Shaping a Small Helical Binder for a Lipid-Transfer Protein

We begin with a 94-residue minibinder that sits against the helices of its target, putative non-specific lipid-transfer protein 14 from Petrosaviidae. All the structures and outcomes here are computed, and none has been measured in the laboratory.

Target: MSCMKEATHASIDCTTVLSLISGCSNFVEFGDPEPLLGTPCCDGVTNMYKVASDSIENRRSTCNCMMGFITMYNPNATAVARLPGLCGVSLGFTIDPATACDT

Starting binder: NEDEELNKEIEELIEELIKLTGLHFILFALRQALRLAKKSKKMKKKLIKKMKNLKKIVKENPDMSDKEIAEMFENFFKEFKKEVEEEEAKKAKQ

This is the structural model for those sequences.
């Protein structure tokens, strides 16, 4: 079934994004322990990127949610940037304060 | 000692709030607030008072949506962060 992108604009909620990465709270705060594949942290990160890859609108929403998270909570920037690689996902964008979410 | 008991009370309140709301993402606000307070017994005591108030609000408003709860915890964190920053500014004065 094809999805009308304009009709589904901004369909992802930031509470969903935050819930997906909530298992990573220790790592993103402290920089350790590094998450393992198959844990709630990496399962959430994998699902976050699946959501982000569903559409340009979902990618933008997910990106904006992550930028808001970084701005609000000021997590360990190195840890957050490392999450995709540690959990074995490929990014269409970087998770850091300079990321432009309009692509 | 008193610092360890404050930490334990804060951790218990975090667990209670997650159970009461069913929302794991409030961990971000609560754990970051604890990190900000870790060097100050005064701020830990203030954090406990604020968390008890949040618990009361959630219990008294069982119809709050996930979005409303998220906004409440975000606002709590912004306010608490400002208070910690003000306390640190006071310590920087002679």

From the binder's second helix, Phe25 rests on the target's Thr15, Leu18 and Ser19, while Phe28 lies among Leu18, Ile21, Ser22, Ser25, Phe69 and Tyr73. The binder's Ala29 and Gln32 also meet Tyr73, and its Arg31 and Arg35 reach the target's Asn26 and Glu29, respectively. From the fourth helix, Glu74, Phe77 and Lys78 cover the target's Met72, with Phe77 also touching Tyr73.

Every mutation is made in the binder, and each variant is compared with the working design, the best one so far.

Problem. Leu27 only grazes the target's Ser25. True or false: Leu27 to Ile weakens predicted binding.

Solution. False, predicted binding becomes much stronger. Ile27 settles against Ser25, and the binder's His24 gains a hydrogen bond to the target's Ser22. Branching nearer the backbone probably fits this surface better. Ile27 enters the working design.

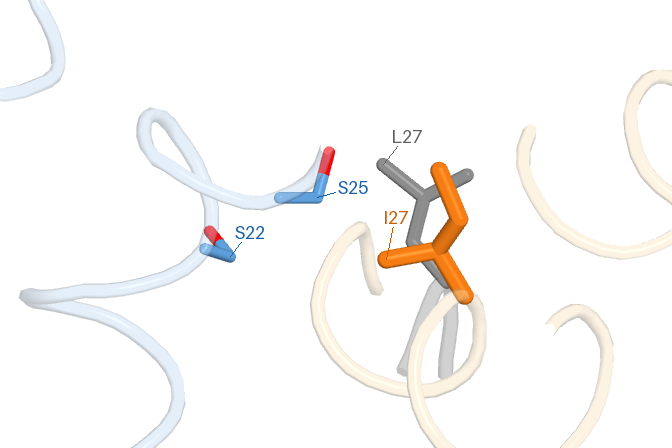
Leu27 to Ile beside the target's Ser22 and Ser25, with the old side chain gray, the new one orange and target residues blue. In every panel, a dashed line is a polar contact in that particular model; the text goes by what most predictions agree on, which may be fewer bonds.

Problem. Ile27 now rests on the target's Ser25. Would Ile27 to Asp strengthen the modelled grip?

Solution. No, the modelled grip is far weaker, and no reliable pose emerges. A short, charged side chain probably costs too much to strip of water and cannot replace the nonpolar packing. Ile27 stays.

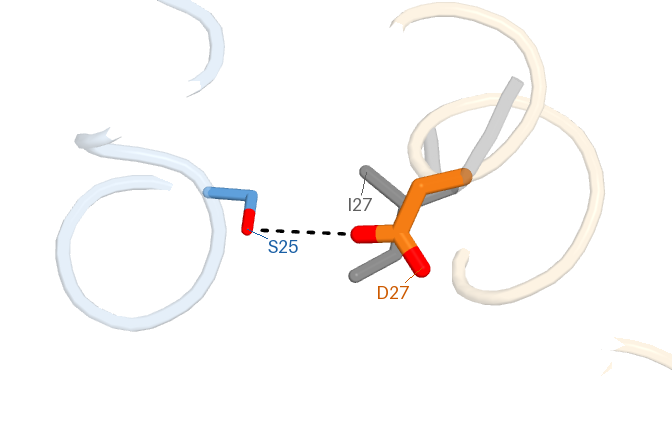
Ile27 to Asp beside the target's Ser25.

Problem. In the working design, Arg35 hydrogen-bonds to the backbone of the target's Asn74. How does Arg35 to Glu affect the computed bound state?

Solution. It is predicted to be greatly destabilised, leaving the binder's placement uncertain. Glutamate cannot donate that hydrogen bond, and the target's nearby Glu29 may repel it. We keep Arg35.

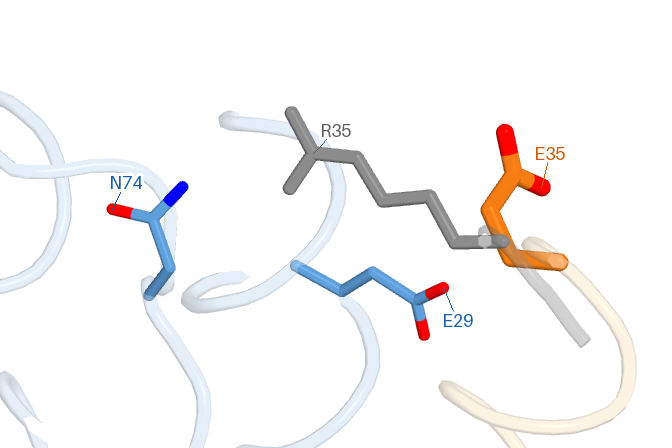
Arg35 to Glu near the target's Glu29 and Asn74.

Problem. Ala29 lies against the target's Tyr73. Is Ala29 to Ile expected to enhance or reduce affinity?

Solution. A large reduction is expected, with no dependable pose. The likely reason is too little room for a branched side chain beside the ring. Ala29 stays.

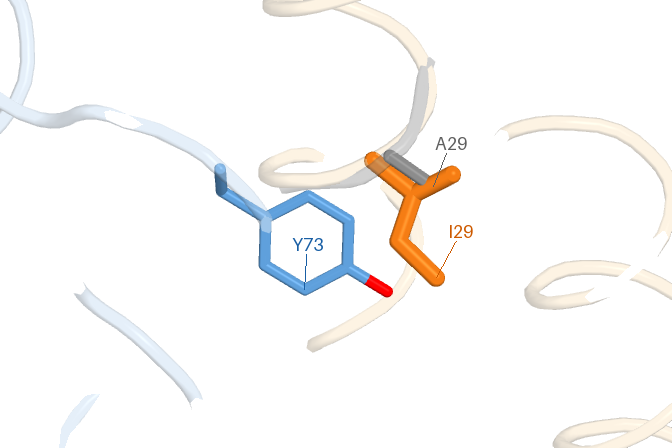
Ala29 to Ile at the target's Tyr73, with the variant laid onto the earlier pose.

Problem. Phe25 covers the target's Thr15, Leu18 and Ser19. True or false: Phe25 to Tyr weakens predicted binding.

Solution. True, the prediction is weaker. Tyrosine touches the same residues, so the contacts do not explain the loss. Its hydroxyl may be a burden with no partner to bond to. The mutation is dropped.

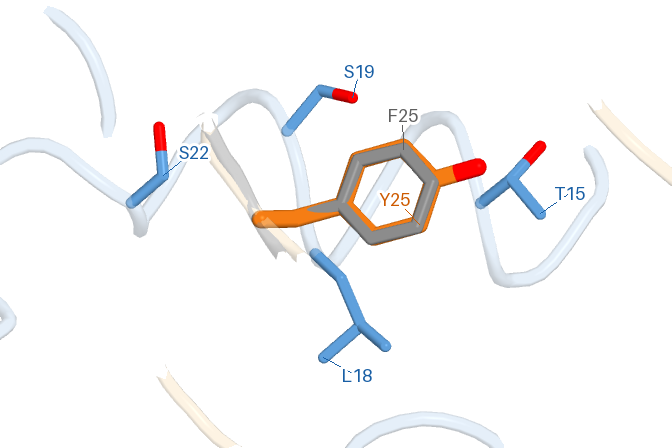
Phe25 to Tyr among the target's Thr15, Leu18, Ser19 and Ser22.

Problem. Phe28 nestles among the target's Leu18, Ile21, Ser22, Ser25, Phe69 and Tyr73. Would Phe28 to Val tighten the modelled grip?

Solution. No, the modelled grip loosens greatly, and the pose becomes unreliable. Valine is nonpolar too, but probably too small to span this pocket. We keep Phe28.

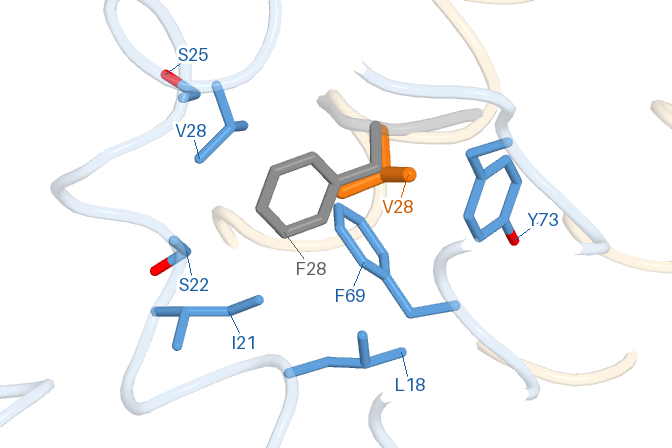
Phe28 to Val, laid onto the earlier pose, among the target's Leu18, Ile21, Ser22, Ser25, Phe69 and Tyr73.

Problem. In the working design, Arg31 lies along the target's Glu29 and forms a salt bridge with it. What does Arg31 to Asp do to the computed bound state?

Solution. The computed complex is severely destabilised and has no trustworthy pose. Reversing the charge presumably turns attraction into repulsion. Arg31 stays.

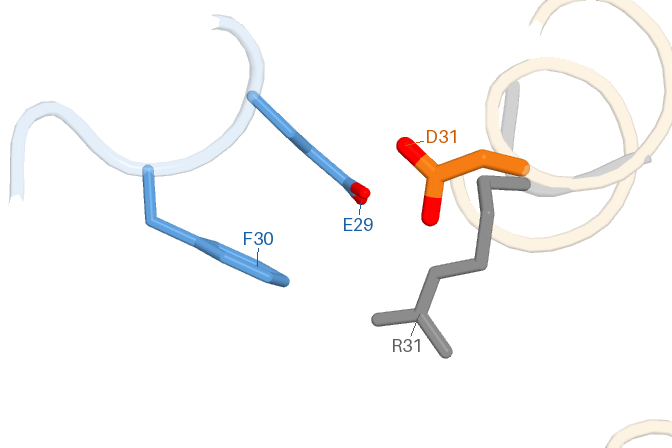
Arg31 to Asp near the target's Glu29 and Phe30, with the variant laid onto the earlier pose.

Problem. Return to Phe28, in its pocket bounded by the target's Leu18, Ile21, Phe69 and Tyr73. Is Phe28 to Tyr expected to raise or lower affinity?

Solution. It is expected to lower it sharply, and the binder cannot be placed with confidence. The hydroxyl may crowd the pocket or be buried unpaired. Taken with valine, this suggests that both size and nonpolar character matter. Phe28 remains.

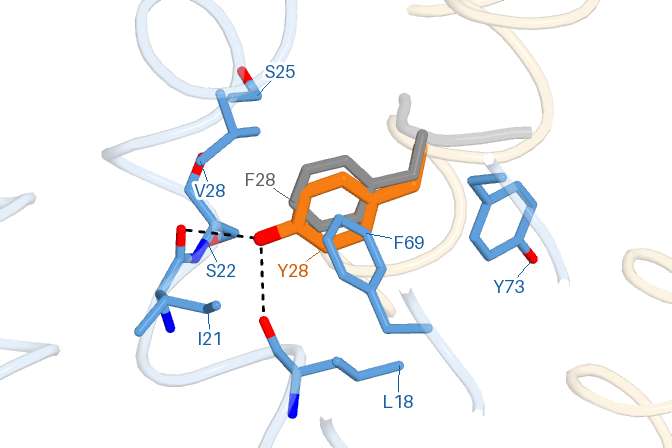
Phe28 to Tyr among the target's Leu18, Ile21, Ser22, Ser25, Phe69 and Tyr73.

Problem. Phe25 touches the target's Thr15, Leu18 and Ser19, and Gln32 touches its Tyr73. True or false: Phe25 to Tyr together with Gln32 to Val weakens predicted binding.

Solution. True, predicted binding weakens. Both new residues keep the old partners, and the binder's Phe28 and Glu74 pick up the target's Val28 and Met72, respectively. However, the binder's His24 loses its hold on the target's Ser22. Tyr25 alone is already unfavorable, so we cannot pin the loss on Val32. Neither is kept.

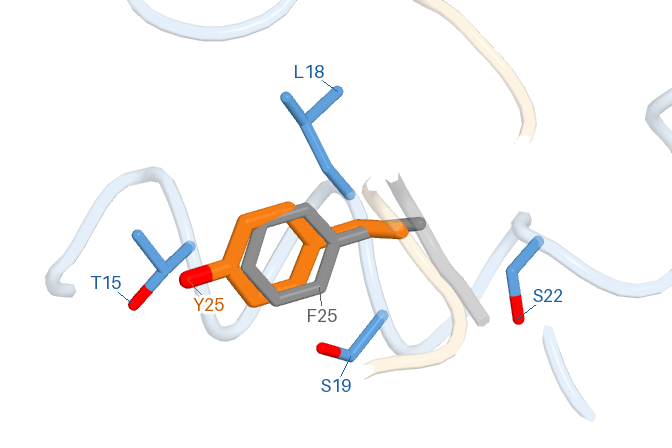
Phe25 to Tyr, in the double variant, beside the target's Thr15, Leu18, Ser19 and Ser22.

Problem. Phe25 still rests on the target's Thr15, Leu18 and Ser19. Would Phe25 to Leu strengthen the modelled grip?

Solution. Yes, the modelled grip is stronger. Leucine keeps the same partners, and the binder's Glu74 gains contact with the target's Met72. A smaller nonpolar side chain may let the helices seat more comfortably. Leu25 joins Ile27 in the working design.

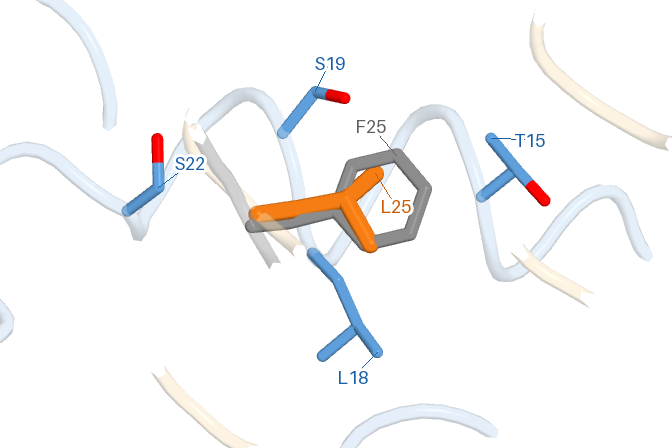
Phe25 to Leu among the target's Thr15, Leu18, Ser19 and Ser22.

Problem. Ala29 presents its methyl group to the target's Tyr73. How would you characterise the effect of Ala29 to Trp on the computed complex?

Solution. It is strongly destabilising in the prediction, and no convincing pose remains. As with isoleucine, crowding is the likely cause. We keep Ala29.

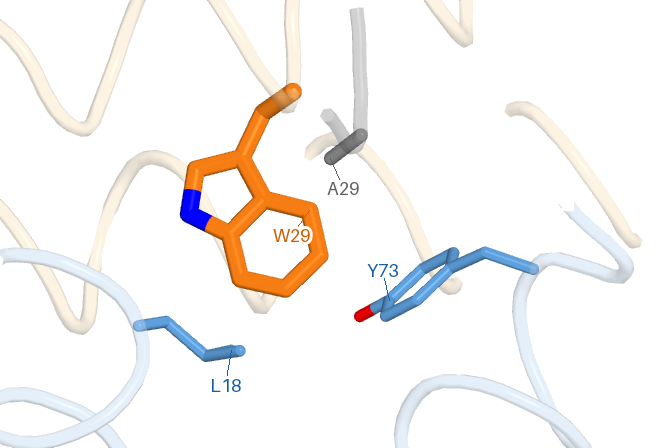
Ala29 to Trp near the target's Leu18 and Tyr73.

Problem. Arg35 currently forms a salt bridge with the target's Glu29. Is Arg35 to Val expected to enhance or reduce affinity?

Solution. It is expected to reduce it. Valine hardly reaches Glu29, although the binder's Arg31 now leans on that residue. Losing a long, charged hydrogen-bond donor probably hurts, though less than introducing glutamate. Arg35 stays.

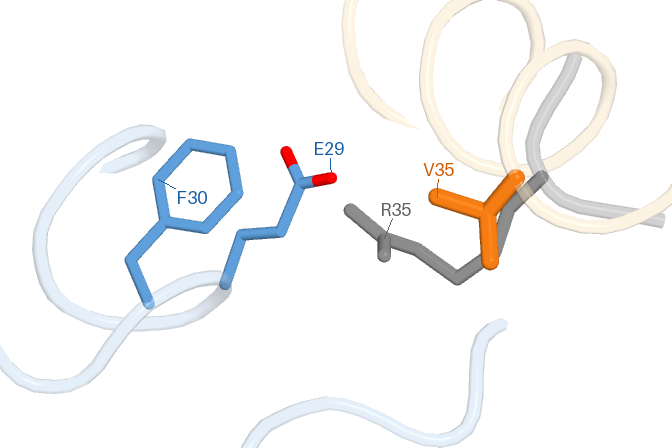
Arg35 to Val near the target's Glu29 and Phe30.

Problem. His24 rests on the target's Ser22 and hydrogen-bonds to its side chain and backbone. True or false: His24 to Arg weakens predicted binding.

Solution. False; predicted binding barely shifts. Arginine keeps the packing and the backbone bond, but exchanges the bond to Ser22's side chain for one to the target's Ser25. The binder's Arg31 also bonds to the target's Asn26. The trade appears roughly even, and His24 remains.

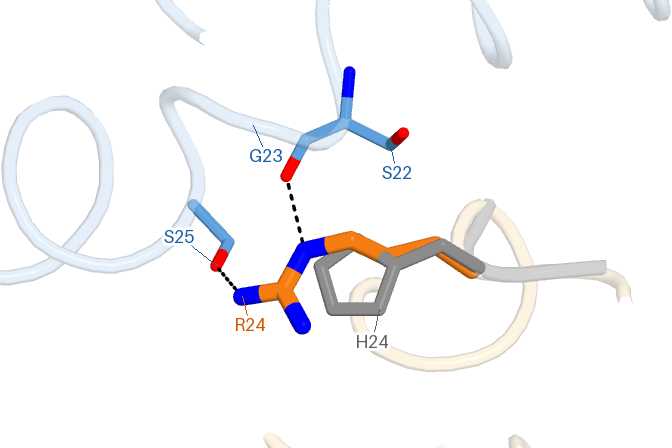
His24 to Arg beside the target's Ser22, Gly23 and Ser25.

Problem. On the fourth helix, Glu74 lies against the target's Met72. Would Glu74 to Met improve the modelled grip?

Solution. No, the modelled grip weakens. The new methionine still touches Met72, so the contacts leave this result unexplained. We keep Glu74.

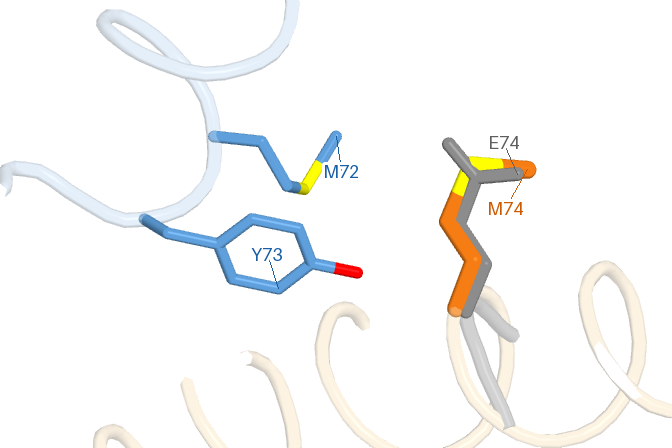
Glu74 to Met beside the target's Met72 and Tyr73.

Problem. Ala29 and Gln32 both touch the target's Tyr73, and Gln32 also hydrogen-bonds to its backbone. How do Ala29 to Pro and Gln32 to Tyr together affect the computed bound state?

Solution. It is predicted to be greatly stabilised. Pro29 rests on Tyr73, while Tyr32 spreads across the target's Glu29, Tyr73 and Pro75. The binder's Arg35 gives up its salt bridge with Glu29 and bonds to the backbone of Tyr73. Proline often strains a helix, but its compact ring may suit this spot, and tyrosine offers a broader packing surface. Since they arrive together, neither can claim the credit alone. Both enter the working design.

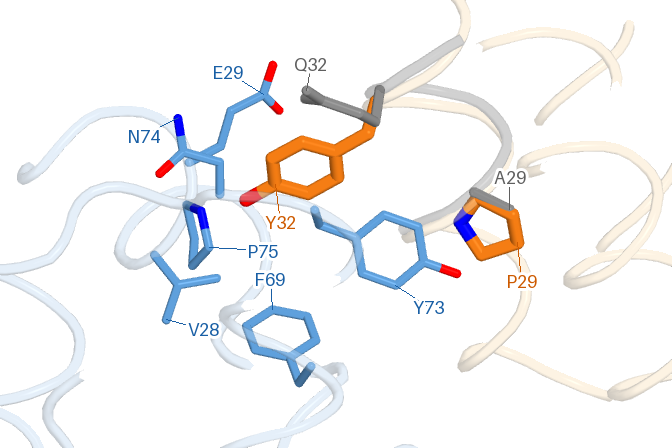
Ala29 to Pro and Gln32 to Tyr, with the target's Val28, Glu29, Phe69, Tyr73, Asn74 and Pro75.

Problem. Pro29 now sits against the target's Tyr73. Is Pro29 to Ser expected to raise or lower affinity?

Solution. A large fall is expected. Serine scarcely meets the ring, which suggests that being small is not enough: the position also seems to need a nonpolar surface, and perhaps benefits from proline's rigidity. Pro29 stays.

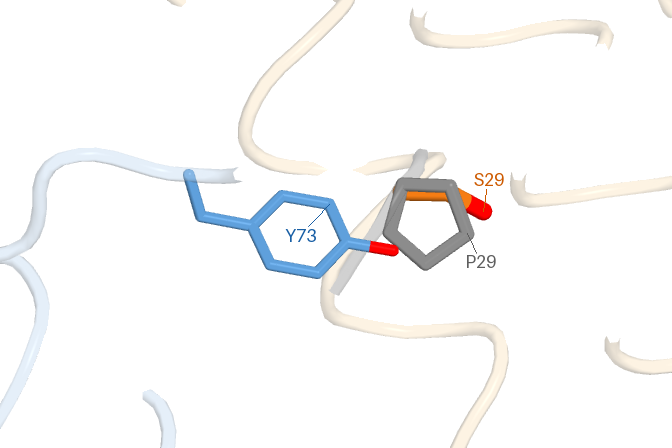
Pro29 to Ser beside the target's Tyr73.

Problem. Leu25 covers the target's Thr15, Leu18 and Ser19. True or false: Leu25 to Lys weakens predicted binding.

Solution. True, and the predicted loss is large. Lysine still touches Leu18 and Ser19 and even hydrogen-bonds to Ser19, but it leaves Thr15. That bond probably cannot repay the cost of a charge on a patch that prefers nonpolar cover. We keep Leu25.

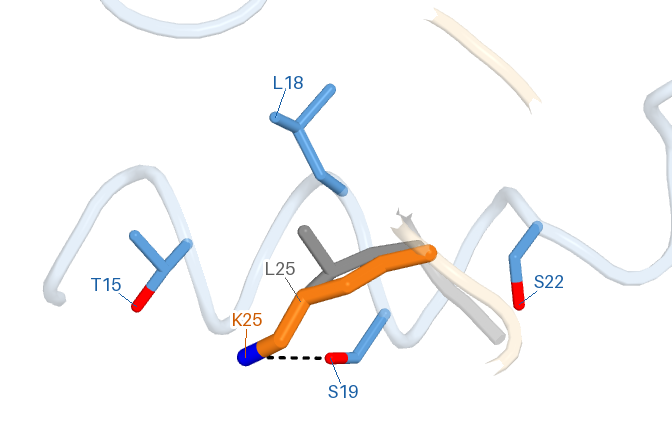
Leu25 to Lys among the target's Thr15, Leu18, Ser19 and Ser22.

Problem. Arg35 hydrogen-bonds to the backbone of the target's Tyr73 and Asn74, while Lys81 just brushes its Met72. Would Arg35 to Met with Lys81 to Thr strengthen the modelled grip?

Solution. No, the modelled grip is much weaker. The pose shifts: Met35 lands on Met72, Thr81 finds no lasting partner, and the binder's Lys78 leaves Met72. Losing arginine's hydrogen bonds would fit the other results at position 35, but we cannot separate the two mutations. Neither is kept.

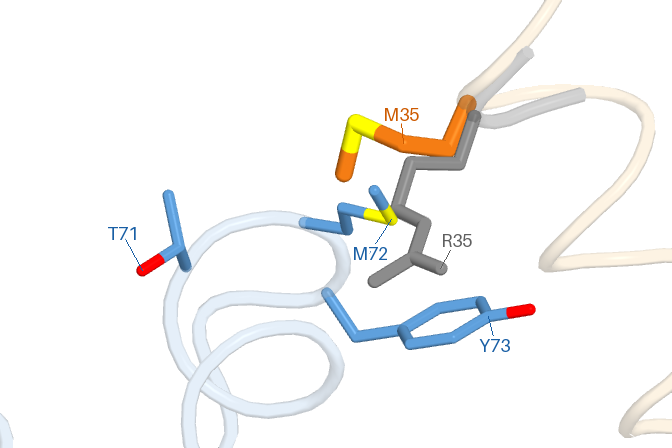
Arg35 to Met near the target's Thr71, Met72 and Tyr73, with the old binder laid onto the new pose.

The best design overall carries Phe25 to Leu, Leu27 to Ile, Ala29 to Pro and Gln32 to Tyr. It is predicted to bind far better than the starting design, and its interface is modelled with confidence.

Final binder: NEDEELNKEIEELIEELIKLTGLHLIIFPLRYALRLAKKSKKMKKKLIKKMKNLKKIVKENPDMSDKEIAEMFENFFKEFKKEVEEEEAKKAKQ

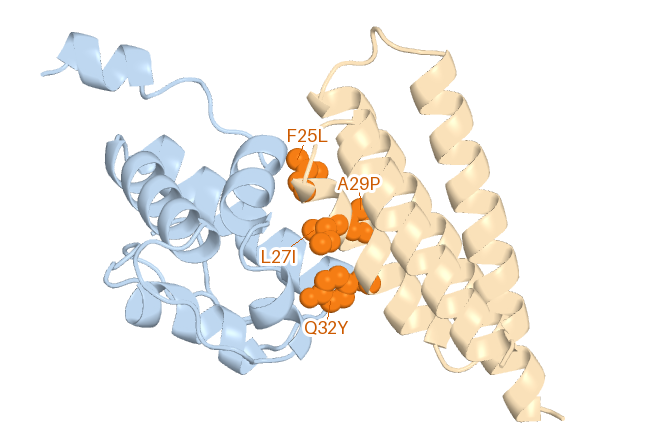
The whole final complex, with the target pale blue, the binder pale orange and side chains that differ from the start as orange spheres.

What does this target want? The predictions favor a closely fitted nonpolar core on the binder's second helix. Phe28 fills the pocket around the target's Leu18, Ile21, Phe69 and Tyr73, flanked by Leu25 on the target's Thr15, Leu18 and Ser19, and Ile27 on its Ser25. At the target's Tyr73, they favor compact Pro29 paired with aromatic Tyr32.

Around that core, the predictions favor hydrogen-bond donors: histidine or arginine at 24 for the target's Ser22, Arg31 for its Glu29, and Arg35 for the backbone of its Tyr73 and Asn74. The binder's Glu74, Phe77 and Lys78 cover the target's Met72, though of these only Glu74 is tested, and it is preferred to methionine.

The predictions disfavor acidic residues at binder positions 27, 31 and 35, tyrosine or lysine at 25, valine or tyrosine at 28, bulky or polar side chains at 29, and a nonpolar replacement for Arg35.